Client: The target is a sulfurtransferase from Thiogranum longum: MGQQLRNVPRDESGLLCDPHDWTPELARELAREDGIEELSEEHWRLIESLRNYYAKYHVPPSSTRICHDTHLTAEATHHLFPNCLEAWRIAGLPDPGEEAKAYLSAE

The starting binder is this nanobody: QVQLQESGGGTVQPGGSLKLSCSAAPETFKNLAEAGWFRQAPGQEREFVAGISLPLGRTYYADSVKGRFTISRDNAMNAVYLQMNSVKAEDTAVYYCAARSSFLLNWRPEDFDYWGQGTQVTVSS

How does it sit?

Consultant: All structures and binding effects here are computational estimates, which only experiments could confirm. Numbering runs sequentially along each chain, not by an antibody scheme.

The nanobody meets a largely helical site. In CDR1, Lys30 lies against the target's Glu25, Asn31 hydrogen-bonds to its Gln4 and Thr23, and Ala33 rests on its Pro24. In CDR2, Pro55 and Leu56 cover the target's Trp44. In CDR3, Phe103 nestles against the target's Trp22, Trp44 and Glu48, while Leu105 reaches its Asn52 and Lys56.

Client: What does Y60N+F103S do to the binder?

Consultant: It is predicted to bind much worse, with no reliable pose. Tyr60 only grazes the target's Glu48, whereas Phe103 lies against both tryptophans. Serine cannot fill that space, a likely cause, though the paired substitutions cannot be separated.

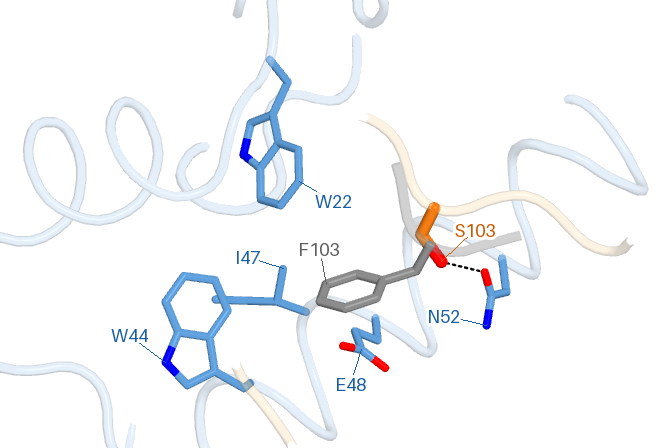
F103S near the target's Trp22, Trp44 and Glu48, with the old side chain gray, the new one orange and target residues blue. Dashes in these pictures mark polar contacts in a single prediction; some don't hold up in repeat predictions, and the text doesn't count them.

Client: And K30N?

Consultant: This is expected to reduce affinity. Lys30 leans on the target's Glu25 and makes a backbone hydrogen bond to its Arg28. The candidate's placement is uncertain, but shorter, neutral asparagine may suit that acidic neighbor less well.

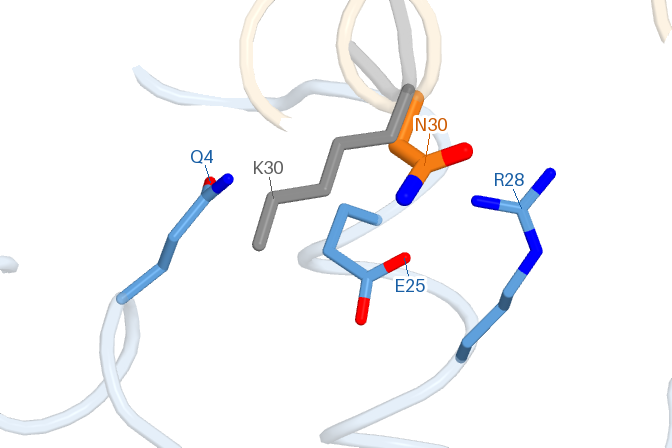
K30N beside the target's Gln4, Glu25 and Arg28.

Client: What about L32Y?

Consultant: Predicted binding is worse. Either side chain just brushes the target's Pro24. The binder's Pro55 gains packing there, but Lys30 loses both Glu25 and Arg28, suggesting that the ring disturbs CDR1.

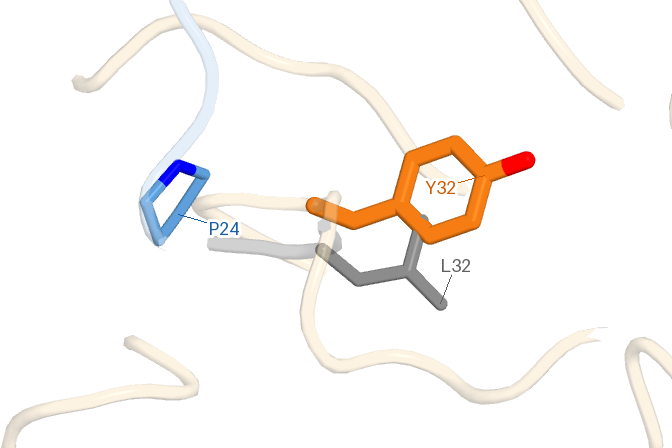
L32Y near the target's Pro24.

Client: How does S102Y fare?

Consultant: It is expected to reduce affinity sharply. Ser102 sits at the edge of contact with the target's Arg51. No dependable pose emerges with tyrosine, perhaps because there is too little room for a ring.

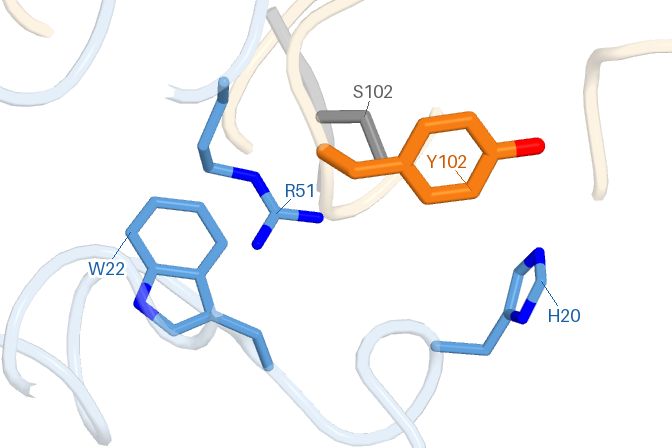
S102Y with the target's His20, Trp22 and Arg51.

Client: Suppose we combine K30G+P55D+S101G+F103M?

Consultant: That candidate is predicted to bind far worse, and cannot be placed with confidence. It replaces Lys30 at the target's Glu25, Pro55 and Phe103 at its Trp44, and Ser101, which skims Trp22 through Pro24. Glycines could also loosen the loops, but no single substitution can be blamed.

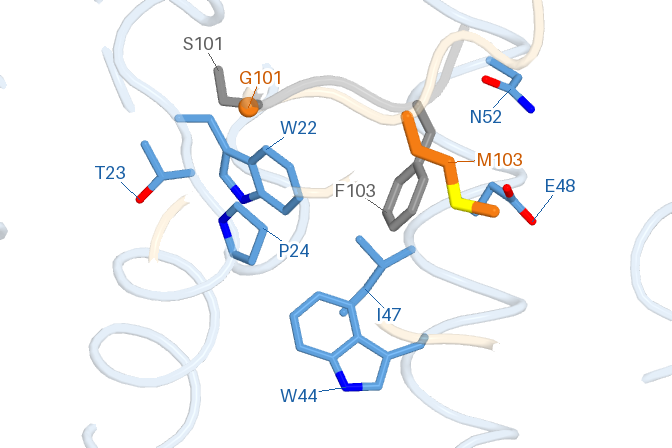
F103M and S101G overlaid on the earlier design's pose, near the target's Trp22, Thr23 and Trp44.

Client: What happens with E34A?

Consultant: A large reduction in affinity is expected, with no convincing pose. Glu34 sits near the target's like-charged Glu48, so removing it might seem helpful. The contacts do not explain this result.

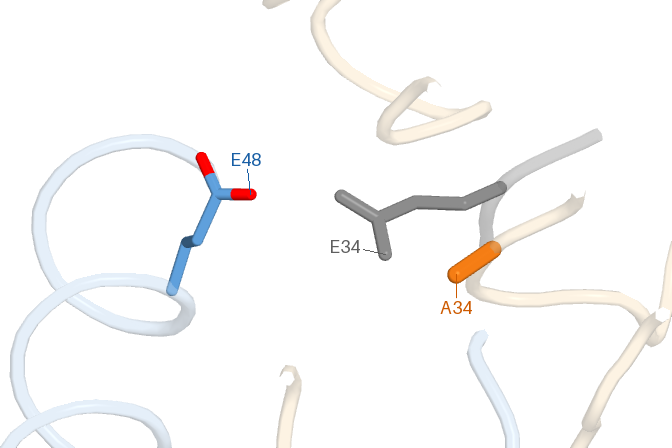
E34A opposite the target's Glu48.

Client: And L32F+F103T?

Consultant: The pair is predicted to bind worse, and its pose is unsettled. Leu32 hardly meets the target's Pro24, while small, branched threonine probably cannot cover the tryptophans as Phe103 does. Either substitution could contribute.

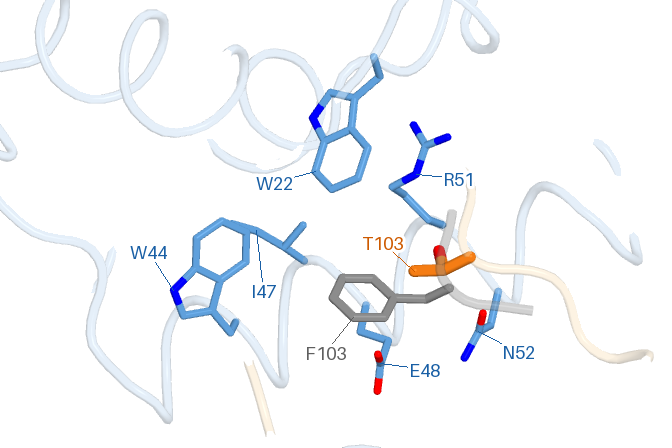
F103T near the target's Trp22, Trp44 and Glu48.

Client: What does S102T do?

Consultant: It is expected to enhance affinity, and becomes the baseline. Where serine scarcely reaches the target's Arg51, Thr102 hydrogen-bonds to it. Threonine keeps the hydroxyl, and its extra methyl may help orient the residue.

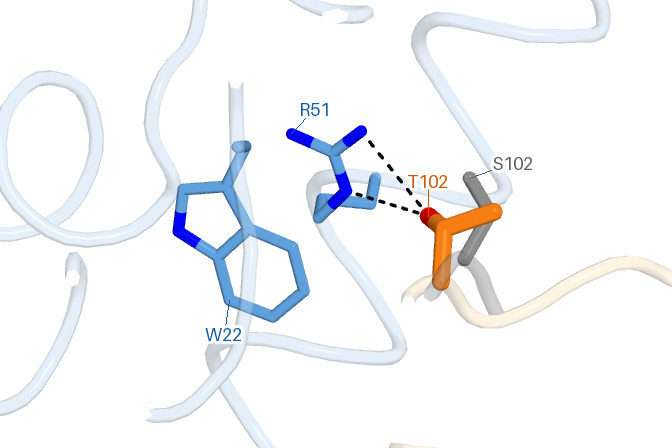
S102T beside the target's Trp22 and Arg51.

Client: On that baseline, what about R58D+S101R?

Consultant: This candidate is predicted to bind better, so both substitutions carry forward. The binder's Arg58 forms a salt bridge with the target's Glu48 but sits near its Arg45. Asp58 reverses the arrangement, bridging to Arg45 while lying near Glu48. Meanwhile, Arg101 settles against the target's Thr23, which serine only skims. That packing may supply the gain, but neither substitution is isolated.

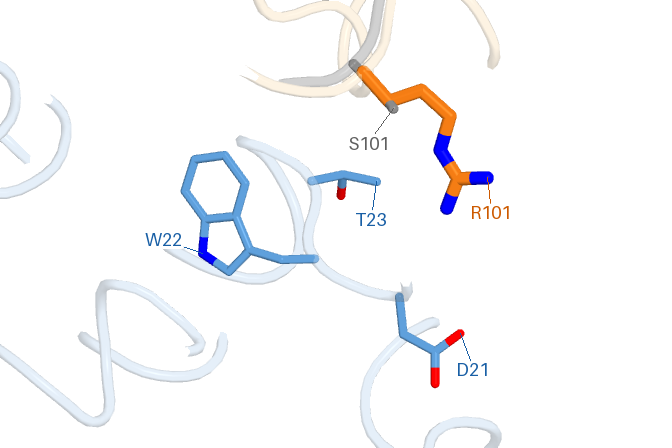
S101R alongside the target's Asp21, Trp22 and Thr23.

Client: How about K30R+Y60W+R101K+F103I?

Consultant: Predicted binding is much worse, without a trustworthy pose. Lys30 and Arg101, against the target's Glu25 and Thr23, keep their charge, while peripheral Tyr60 grows bulkier. Phe103, now on the target's Trp22 and Glu48, loses its flat ring, a plausible but unproven cause.

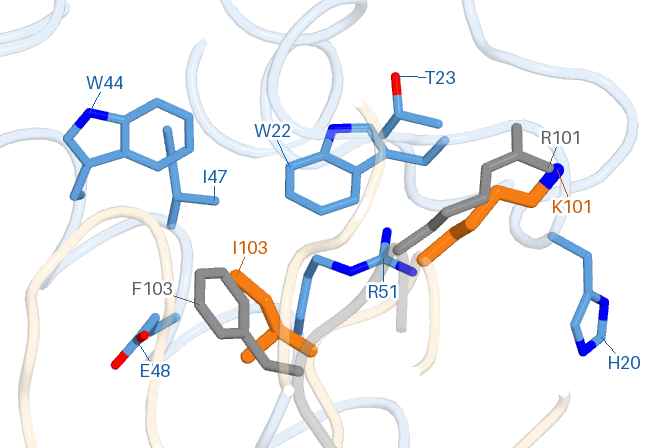
F103I and R101K near the target's Trp22, Thr23 and Glu48.

Client: And F103Q alone?

Consultant: It is expected to reduce affinity greatly, leaving no credible pose. This isolates position 103: polar glutamine apparently cannot replace an aromatic face against the target's Trp22 and Glu48. That fits the earlier candidates lacking this phenylalanine.

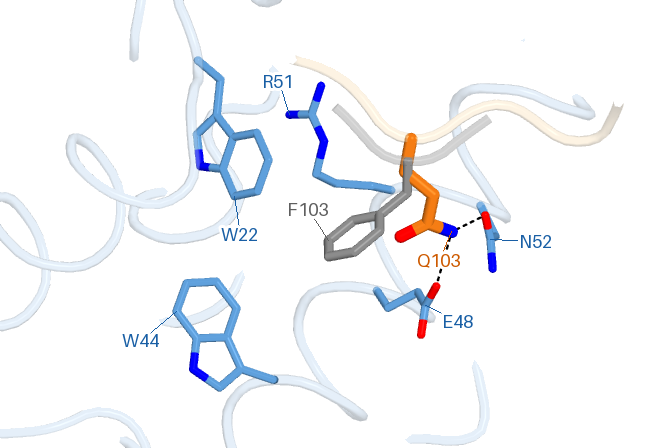
F103Q among the target's Trp22, Trp44 and Glu48.

Client: What follows from L32P?

Consultant: The candidate is predicted to bind far worse, and its position is unresolved. Since Leu32 makes only glancing contact with the target's Pro24, it probably matters through the shape of CDR1, which proline's constrained backbone or a bulky ring could distort.

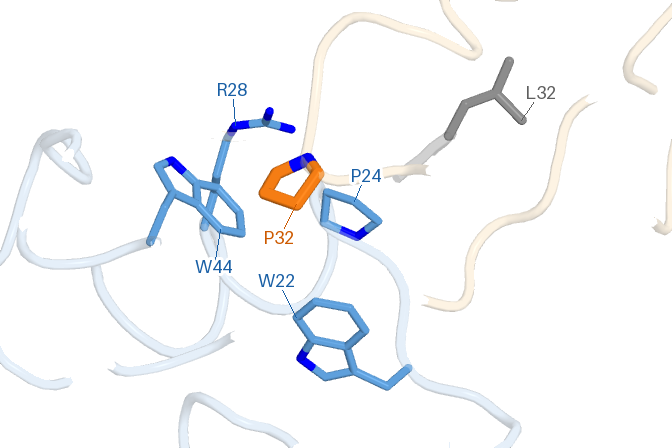
L32P overlaid on the earlier design's pose, near the target's Pro24 and Arg28.

Client: What about P55N?

Consultant: Predicted affinity is essentially unchanged, so the baseline keeps proline. Asn55 preserves the packing on the target's Trp44 and adds a hydrogen bond to its Arg28. That bond may merely offset the cost of shedding water or losing proline's rigidity.

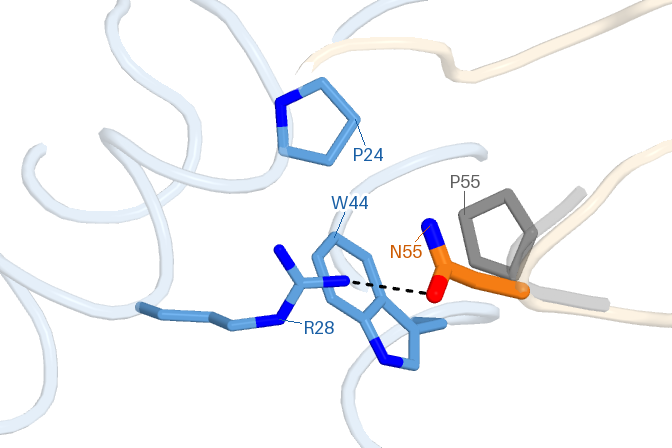
P55N with the target's Pro24, Arg28 and Trp44.

Client: And S53M+Y60H+R101K+L105Q?

Consultant: Together they are expected to enhance affinity, and form the new baseline. Met53 reaches the target's Glu48, where serine has no lasting contact, and Lys101 keeps arginine's packing on Thr23. His60 gives up tyrosine's faint contact with Glu48, and Gln105 only brushes the target's Asn52, against which leucine packs. The binder's Glu34 and Asp58 also no longer lie close to Glu48. Added packing and less repulsion could explain the gain, but the credit belongs to the set.

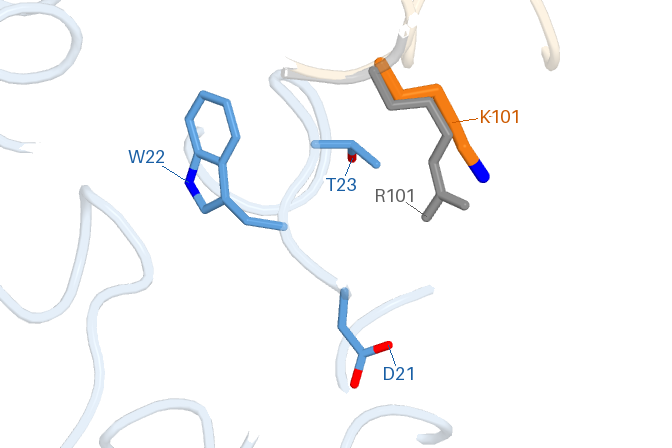
R101K beside the target's Asp21, Trp22 and Thr23.

Client: How does N31K compare?

Consultant: It is predicted to bind much worse, with no clear pose. Asn31 hydrogen-bonds to the target's Gln4 and Thr23. Its compact amide can both donate and accept, an arrangement that long, charged lysine probably cannot reproduce.

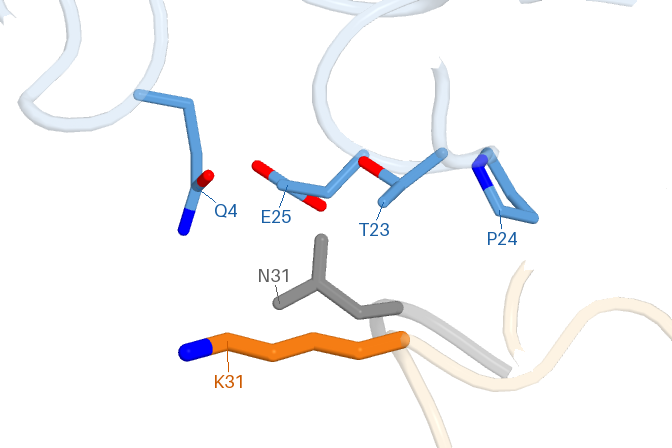
N31K near the target's Gln4, Thr23 and Glu25.

Client: And T102M?

Consultant: Expect this to reduce affinity substantially. Met102 rests against the target's His20, but the hydrogen bond to its Arg51 disappears. Taken with the tyrosine result, this suggests that the position needs a small side chain with a hydroxyl.

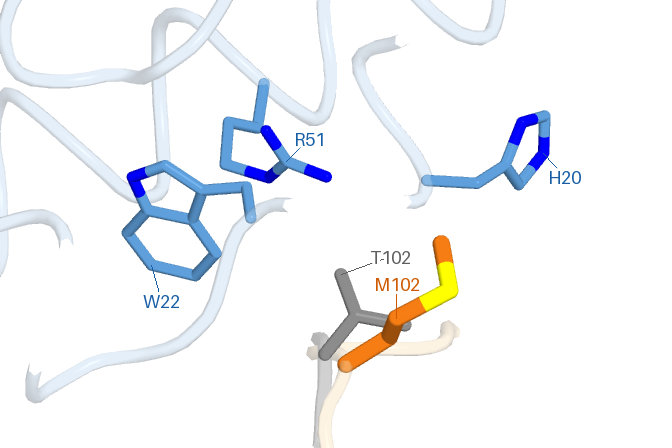
T102M with the target's His20, Trp22 and Arg51.

Client: Which design comes out best overall?

Consultant: The one carrying S53M+R58D+Y60H+S101K+S102T+L105Q relative to the start. It is predicted to bind far better, with a confidently modelled interface.

Its sequence is: QVQLQESGGGTVQPGGSLKLSCSAAPETFKNLAEAGWFRQAPGQEREFVAGIMLPLGDTHYADSVKGRFTISRDNAMNAVYLQMNSVKAEDTAVYYCAARKTFLQNWRPEDFDYWGQGTQVTVSS

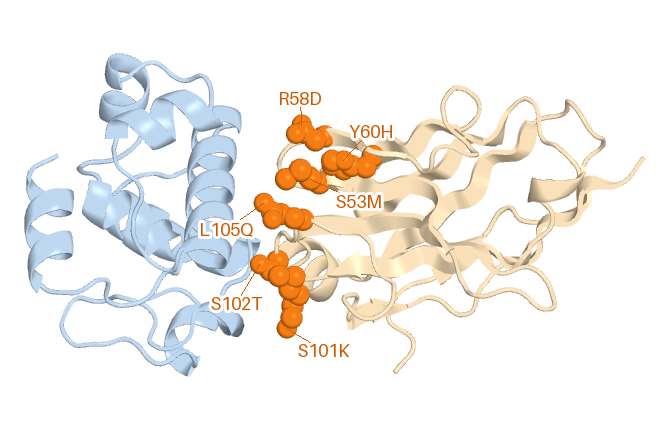
The final complex, with the target pale blue, the binder pale orange and side chains that differ from the start as orange spheres.

Client: So what does this target want from a binder?

Consultant: The predictions favor an aromatic Phe103 against the target's Trp22 and Glu48, next to a small, hydrogen-bonding Thr102 at its Arg51. In CDR1, they favor Asn31's amide at the target's Gln4 and Thr23, Lys30 along its Glu25, and Ala33 on its Pro24. The target's Trp44 is covered by Leu56 and by proline or asparagine at binder position 55.

With less certainty, because they arrive in combinations, they favor Met53 against the target's Glu48, Asp58 opposite its Arg45, and a long basic side chain at 101 along its Thr23.

They argue against bulk at binder position 102, losing the ring at 103, lysine at 31, aromatics or proline at 32, and trimming Glu34 to alanine, even though Leu32 and Glu34 offer the target little direct contact.